# Mutating a minibinder against YceD

The binder covered a surface of YceD where acidic side chains from a loop and a helix lay beside a hydrophobic stretch. This target, the large ribosomal RNA subunit accumulation protein, came from unclassified Betaproteobacteria, and its sequence may represent a single domain.

Target sequence: MFARAVIDSLEFARTEQTLEGNVPVPDLARLRDSLHDALGRVDVVVRGGKDAQRRPILRVDVAGELHLECQRCLGRLDFPLRLSNSLLLASQAEADSGAFDDMEADWIVASPELDLMALVEDEIILSLPYAPRHAEGQCEQGGARDRDDGGASPFAKLAALKRDDH

The starting 80-residue minibinder: QREVERILKLIIPKIHVLLKRRGHTKAKIIIIIKKFKDDEDIEEILEMLAKQTTSKRIKAIFEYIWEVFEEFRKEERKKQ

Computed backbone of the complex, before any changes:
């Protein structure tokens, strides 16, 4: 469905093109270390356009569900993925000079051969929790909790690790 | 312990994306990641990266990565 894997980013933005795809999770290879399993699919929409200052942007929308690996119990964590982000298209000279470093908006270097799957993977990677875990008390009771000393998860769990309860 | 190494493995792809967007070549990205692994002064590296952006999302990611690496180094010193 992502029939066009490579685009000219500035032309795509100028002509306000849209590409959509339903992407199998196994095709998102760089997510592998975060996943419990690669079952499922995500819906992706990439739109070209301009921001309020008429600067070229790409809008990336992803929706679906990922099966992440819980860092507390190592079991399956059903993670509803819903992201939407706008990316300014900077020239290489603008990137090198730091012209956009003072802006709050995200940006990427414009490319005449932008790999759309790589862009989508990048956005998903940045959106994932740093250390995904089930809500308190929601981990599977299948013994994984016992195996991890209760502390393989995010920074909140690093305090538990530092108490030497290992 | 293996758990801290697992958390760092989850963070490295985020570091890769952030460095790529800064116009760094892949070779420079590899060198910076290698410095993390070789116990170089990660604070200087993260400060350099954080100063190059005012994006709130990207800055928050850098601050989180810094906190993870700081805790990781504290645990490594405790083992030695």
């Amino acid at each position: 469905m992502f029939a066009r894997a490579v685009i000219d980013s500035l032309e795509f933005a100028r002509t306000e093109q849209t590409l959509e795809g339903n992407v199998p999770v196994p095709d998102l290879a760089r997510l592998r270390d975060s996943l419990h399993d690669a079952l499922g699919r995500v819906d992706v929409v990439v739109r070209g356009g301009k921001d309020a200052q008429r600067r070229p942007i790409l809008r990336v929308d992803v929706a679906g569900e990922l099966h992440l690996e819980c860092q507390r119990c190592l079991g399956r964590l059903d993670f509803p993925l819903r992201l939407s982000n706008s990316l300014l298209l900077a020239s290489q000279a603008e990137a090198d000079s730091g012209a956009f470093d003072d802006m709050e908006a995200d940006w990427i270097v414009a490319s005449p051969e932008l790999d759309l799957m790589a862009l989508v993977e990048d956005e998903i990677i940045l959106s994932l929790p740093y250390a995904p875990r089930h809500a308190e008390g929601q981990c599977e009771q299948g013994g994984a909790r016992d195996r991890d000393d209760g502390g393989a998860s995010p920074f909140a769990k690093l305090a538990a690790l530092k108490r030497d309860d290992h | 312990q293996r758990e801290v190494e697992r958390i760092l493995k989850l963070i490295i792809p985020k570091i890769h994306v952030l460095l790529k967007r800064r116009g760094h070549t892949k070779a420079k990205i590899i060198i910076i990641i290698k410095k993390f692994k070789d116990d170089e002064d990660i604070e200087e590296i993260l400060e350099m990266l954080a100063k190059q952006t005012t994006s709130k999302r990207i800055k928050a990611i850098f601050e989180y990565i810094w906190e993870v690496f700081e805790e990781f180094r504290k645990e490594e010193r405790k083992k030695q």

All structures and binding effects described here were computed, and none was measured. At each step, a script mutated the best design so far, called the current lead, and the variant was compared with it.

## Step 1: R6L

With R6L, predicted binding strength held about level. In the binder's first helix, Arg6 had hydrogen-bonded to target Gln71 and rested against Leu74. Leucine only grazed them, and the binder shifted, suggesting that those contacts were dispensable. The starting design remained the lead.

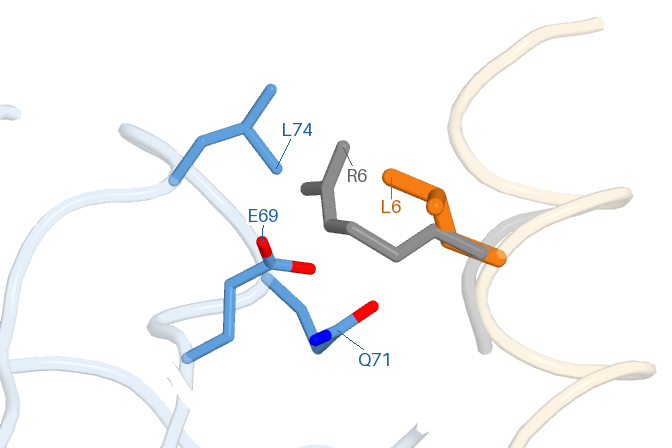
R6L near target Glu69, Gln71 and Leu74, with the old side chain gray, the new one orange and target residues blue. The close-ups each come from a single predicted structure, whose polar contacts are dashed; the discussion ignores those that don't recur across predictions.

## Step 2: R57I

The R57I variant was predicted to associate less readily than the current lead. Arg57, in the binder's fourth helix, had formed salt bridges with target Asp106 and Glu123 and leaned on Leu126. Uncharged isoleucine could not pair with those acids, and the variant could not be placed reliably.

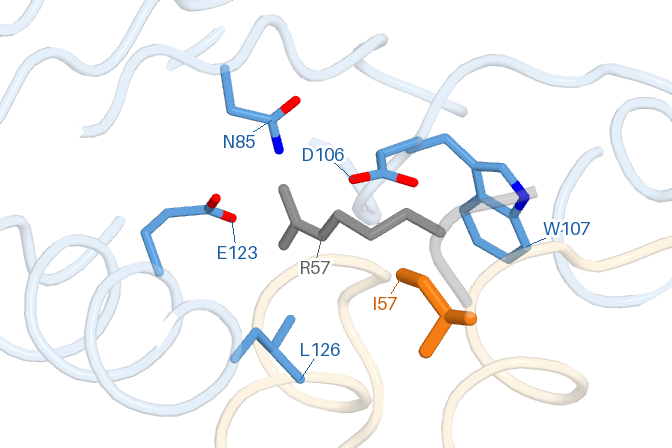
R57I with target Asp106, Glu123 and Leu126.

## Step 3: K74Y

With K74Y, the modelled binder appeared to bind just as tightly. Neither lysine nor tyrosine at this fourth-helix position kept a lasting hold on the target, which probably explained the indifference. The mutation was not kept.

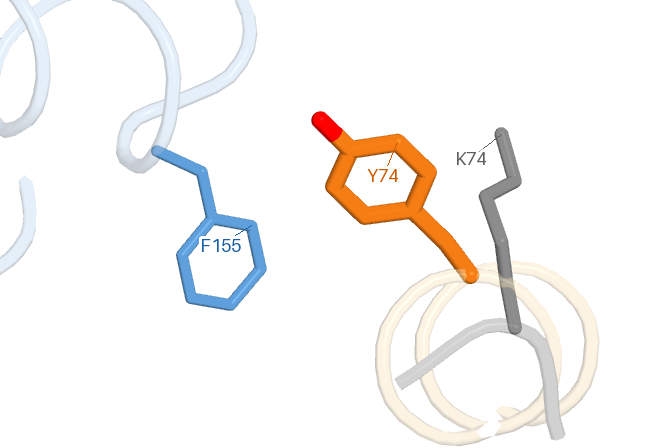
K74Y with target Phe155.

## Step 4: R21Y and I61V

Predicted binding weakened with R21Y and I61V, and no dependable pose emerged. Arg21, in the binder's first helix, had paired with target Glu123 and packed against Ile108. Ile61, in the fourth, had touched target Leu126 and Tyr130. The mutations removed a charge and shortened a hydrophobic side chain, but their effects could not be separated.

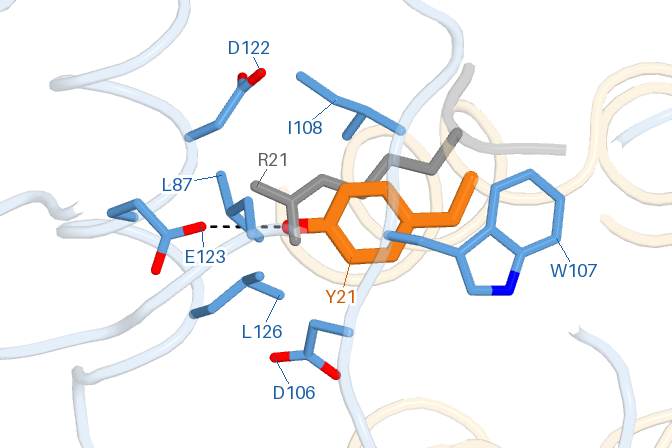
R21Y among target Trp107, Ile108 and Glu123.

## Step 5: R57M

The R57M variant was expected to associate less readily. Methionine, though long and flexible, made no steady contact in place of arginine's salt bridges. The binder shifted, and its loop residues Thr54 and Ser55 lost hydrogen bonds to target Met103 and Asp106. Length without charge seemed insufficient.

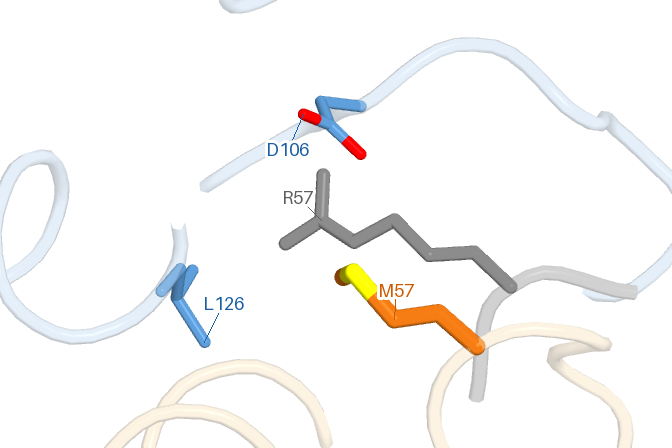
R57M with target Asp106 and Leu126.

## Step 6: R57E

With R57E, the binder appeared to hold the target less tightly in the model. Glutamate put a negative charge where arginine had met target Asp106 and Glu123, and was plausibly repelled. It found no stable partner, and binder Thr54 lost contacts with the target's acidic loop as the pose moved.

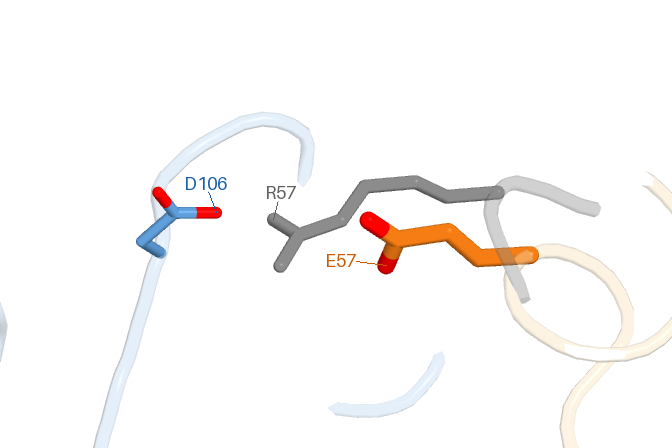
R57E with target Asp106.

## Step 7: R21L

Computed binding strength fell sharply with R21L, leaving the pose uncertain. Leucine might have suited the hydrophobic target Ile108, but it could not replace arginine's salt bridge to Glu123.

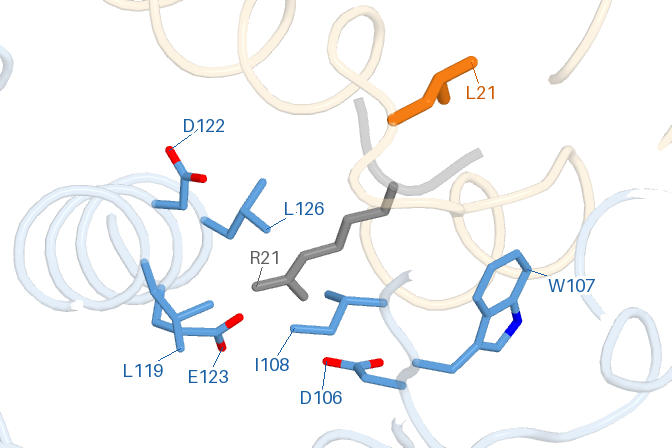
R21L among target Ile108, Leu119 and Glu123.

## Step 8: R21F

The R21F variant was predicted to associate far less readily, and its placement was unreliable. An aromatic ring offered more packing surface than leucine but no charge for target Glu123, so extra bulk apparently did not compensate.

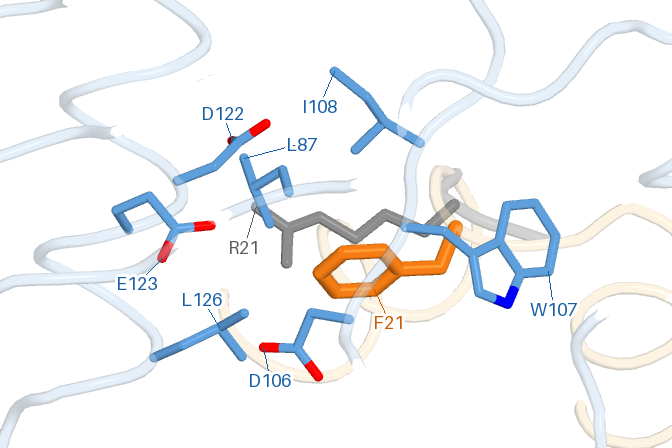
R21F among target Leu87, Ile108 and Glu123.

## Step 9: R21E and T53N

With R21E and T53N, predicted binding was much looser, and no convincing complex formed. Binder loop residue Thr53 had only brushed target Asp101, whereas Arg21 had paired with Glu123. Reversing that charge was the likelier cause, although T53N was never tested alone.

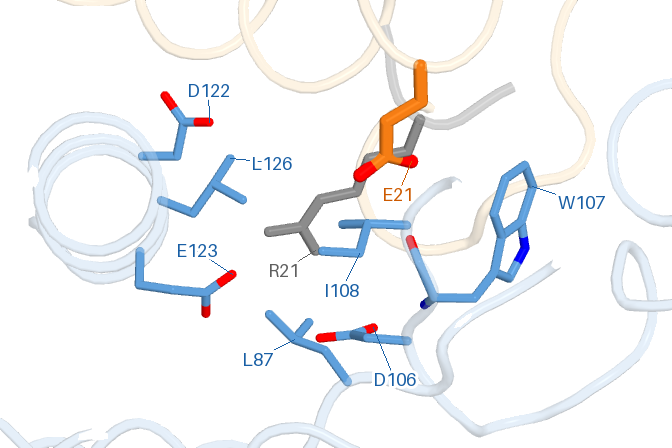
R21E near target Asp106, Asp122 and Glu123.

## Step 10: V17H

Predicted affinity dropped steeply with V17H. Val17, in the binder's first helix, had nestled against target Asp122, Ile125 and Leu126. Larger, more polar histidine probably fitted this close packing poorly, though no trustworthy pose was available to confirm it.

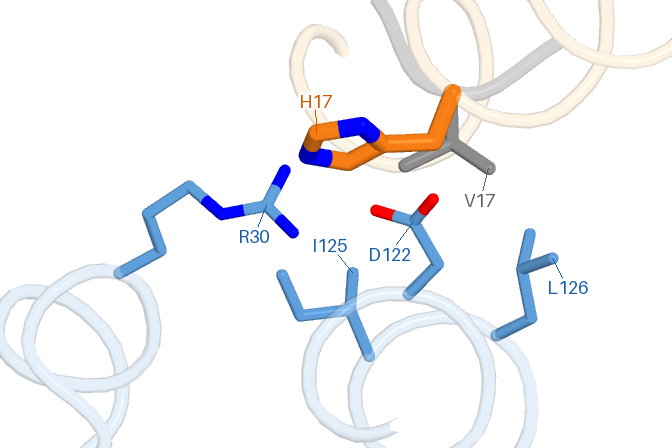
V17H with target Asp122, Ile125 and Leu126.

## Step 11: L10W

The L10W variant was predicted to associate far more readily and became the current lead. Leu10, in the binder's first helix, had touched target Ser34 and Gln71. Tryptophan kept both and reached Leu68, Ala131 and Pro132, suggesting that its broad ring filled space leucine had left open.

The binder also shifted. Its Lys9 gained a salt bridge to target Glu69, and its Lys14 a hydrogen bond to the backbone of target Leu126.

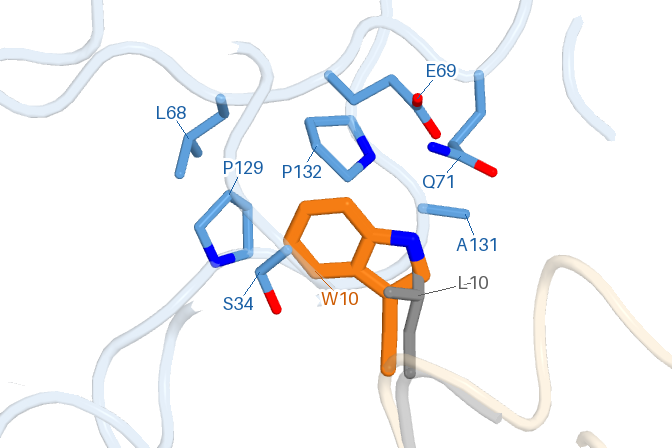
L10W among target Ser34, Leu68, Gln71, Ala131 and Pro132.

## Step 12: P13N and K20P

With P13N and K20P, the binder was predicted to bind much less tightly, without a reliable pose. Binder Pro13 had grazed target Ile125, while Lys20 had paired with Asp122 despite lying near the positive Arg30. Proline at 20 removed that charge and may have distorted the first helix, but neither mutation was isolated.

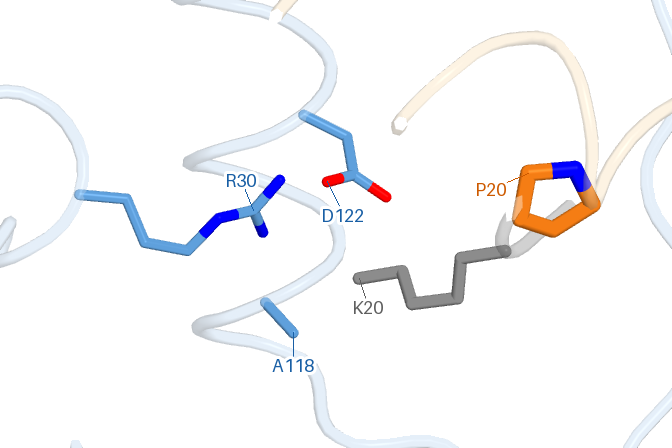
K20P with target Arg30, Ala118 and Asp122.

## Step 13: E3D and R6S

Modelled binding strength stayed about the same with E3D and R6S, so neither was kept. Near the start of the first helix, binder Glu3 had paired with target Arg133, while binder Arg6 sat close to that like charge. The shorter replacements scarcely reached the target, perhaps giving up an attraction and a repulsion together.

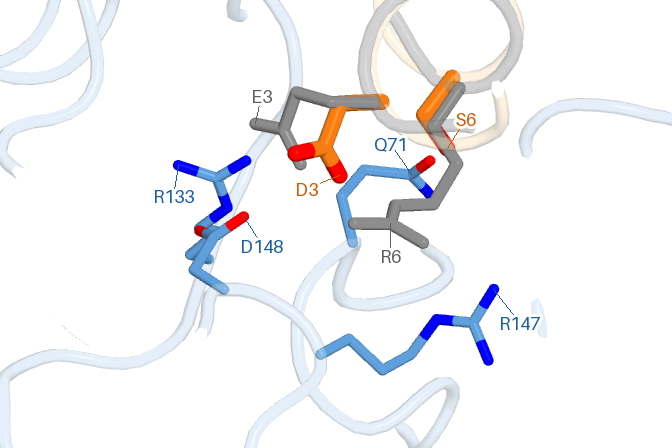
E3D and R6S with target Gln71, Arg133 and Asp148.

## Step 14: I11L and R22M

The I11L and R22M variant was expected to associate more readily, and both first-helix mutations were carried forward. Position 11 made no steady target contact before or after, and Met22 only skimmed target Trp107, where arginine had packed. These contacts did not explain the gain, and neither mutation could be credited alone.

In the shifted pose, binder Ile7 met target Tyr130 and binder Trp10 hydrogen-bonded to the backbone of Leu128, while binder Lys9 lost its salt bridge.

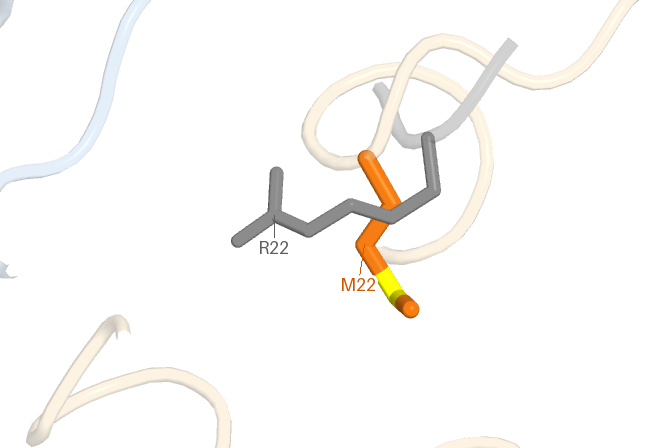
R22M, with no target residue close enough to be drawn.

## Step 15: R57L

With R57L, the binder appeared to bind far less tightly in the prediction and adopted a different pose. Arg57 had bridged target Asp106 and Glu123 while touching Asn85 and Leu126. Leucine held none of these, again pointing to a need for positive charge.

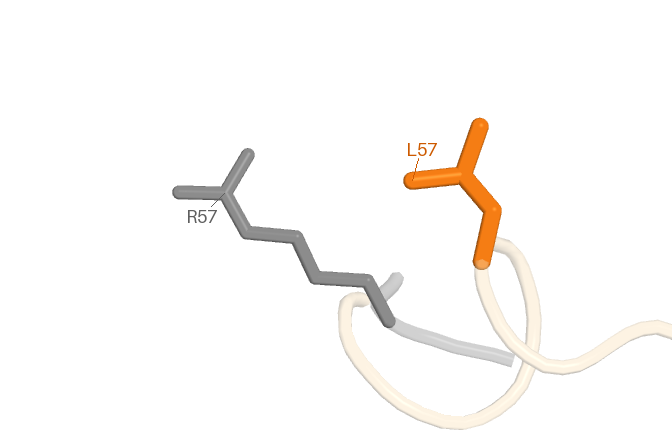
R57L, with no target residue near enough to be shown.

## Step 16: T54K

Predicted binding strengthened with T54K, which joined the current lead. Binder Thr54 had hydrogen-bonded to the target backbone from Asp101 to Met103. Lysine instead lay against Asp102 and Glu104, where its charge plausibly suited the acidic loop, although it formed no salt bridge.

Elsewhere, binder Lys56 lost its pairing with target Glu104, while binder Glu67 paired with target Lys157 and binder Tyr64 met target Pro154. Part of the gain may therefore have been indirect.

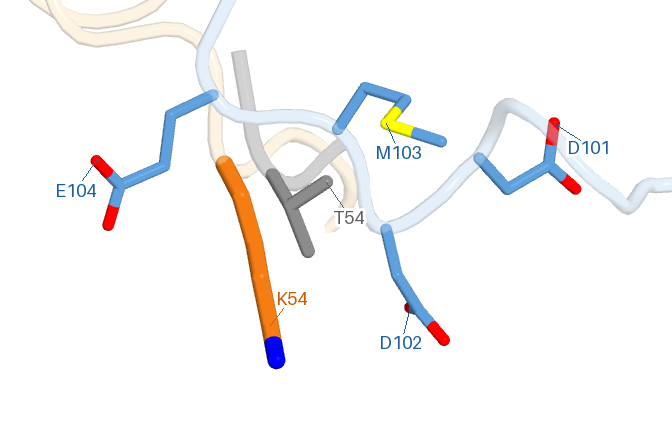
T54K beside target Asp101, Asp102, Met103 and Glu104.

## Step 17: R21Q

The R21Q variant was predicted to associate much less readily. In the current lead, Arg21 bridged target Asp106 and Glu123 and packed against Leu87 and Ile108. Glutamine made only glancing contact, and binder Trp10 lost its hydrogen bonds to the target backbone. Polarity alone seemed no substitute for arginine's charge and reach.

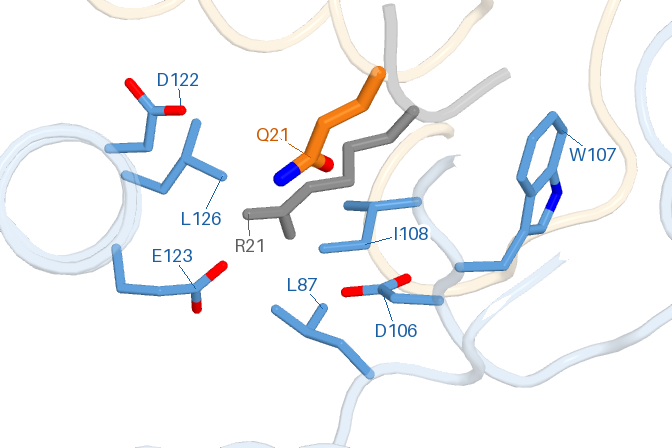
R21Q among target Asp106, Trp107, Glu123 and Leu126.

## Step 18: L18K

With L18K, computed binding was far weaker, and the pose could not be established. Leu18, in the binder's first helix, had packed against target Leu126. Lysine probably brought an unwelcome charge into this hydrophobic contact.

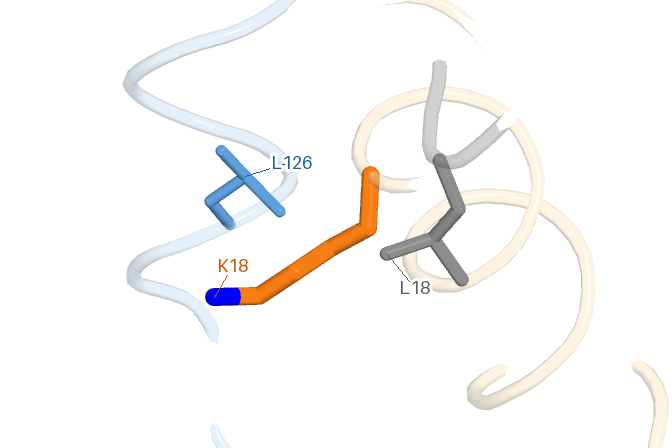
L18K beside target Leu126.

## What the target wanted from a binder

The best design combined L10W, I11L, R22M and T54K, and was predicted to bind far more strongly than the start, with a confidently modelled interface.

Its sequence: QREVERILKWLIPKIHVLLKRMGHTKAKIIIIIKKFKDDEDIEEILEMLAKQTKSKRIKAIFEYIWEVFEEFRKEERKKQ

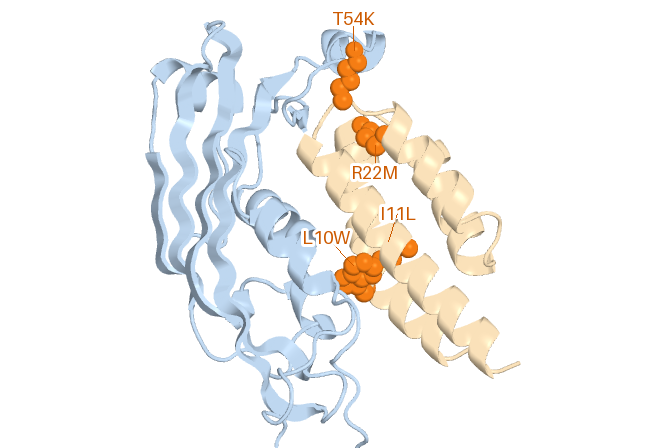
The final complex, with the target pale blue, the binder pale orange and the mutated side chains as orange spheres.

The predictions favored arginine at binder positions 21 and 57, both paired with target Asp106 and Glu123, and lysine at 54 beside the acidic loop. They also favored compact hydrophobic residues at 17 and 18 against target Leu126, and tryptophan at 10, which finally lay against target Pro129 and Tyr130. Binder Lys14 hydrogen-bonded to the nearby target backbone, but was never varied. Binder positions 3, 6 and 74 tolerated the changes tried.

The predictions argued against neutralizing or reversing either arginine, and against placing histidine at 17 or lysine at 18. More tentatively, they disfavored proline at 20, where lysine paired with target Asp122.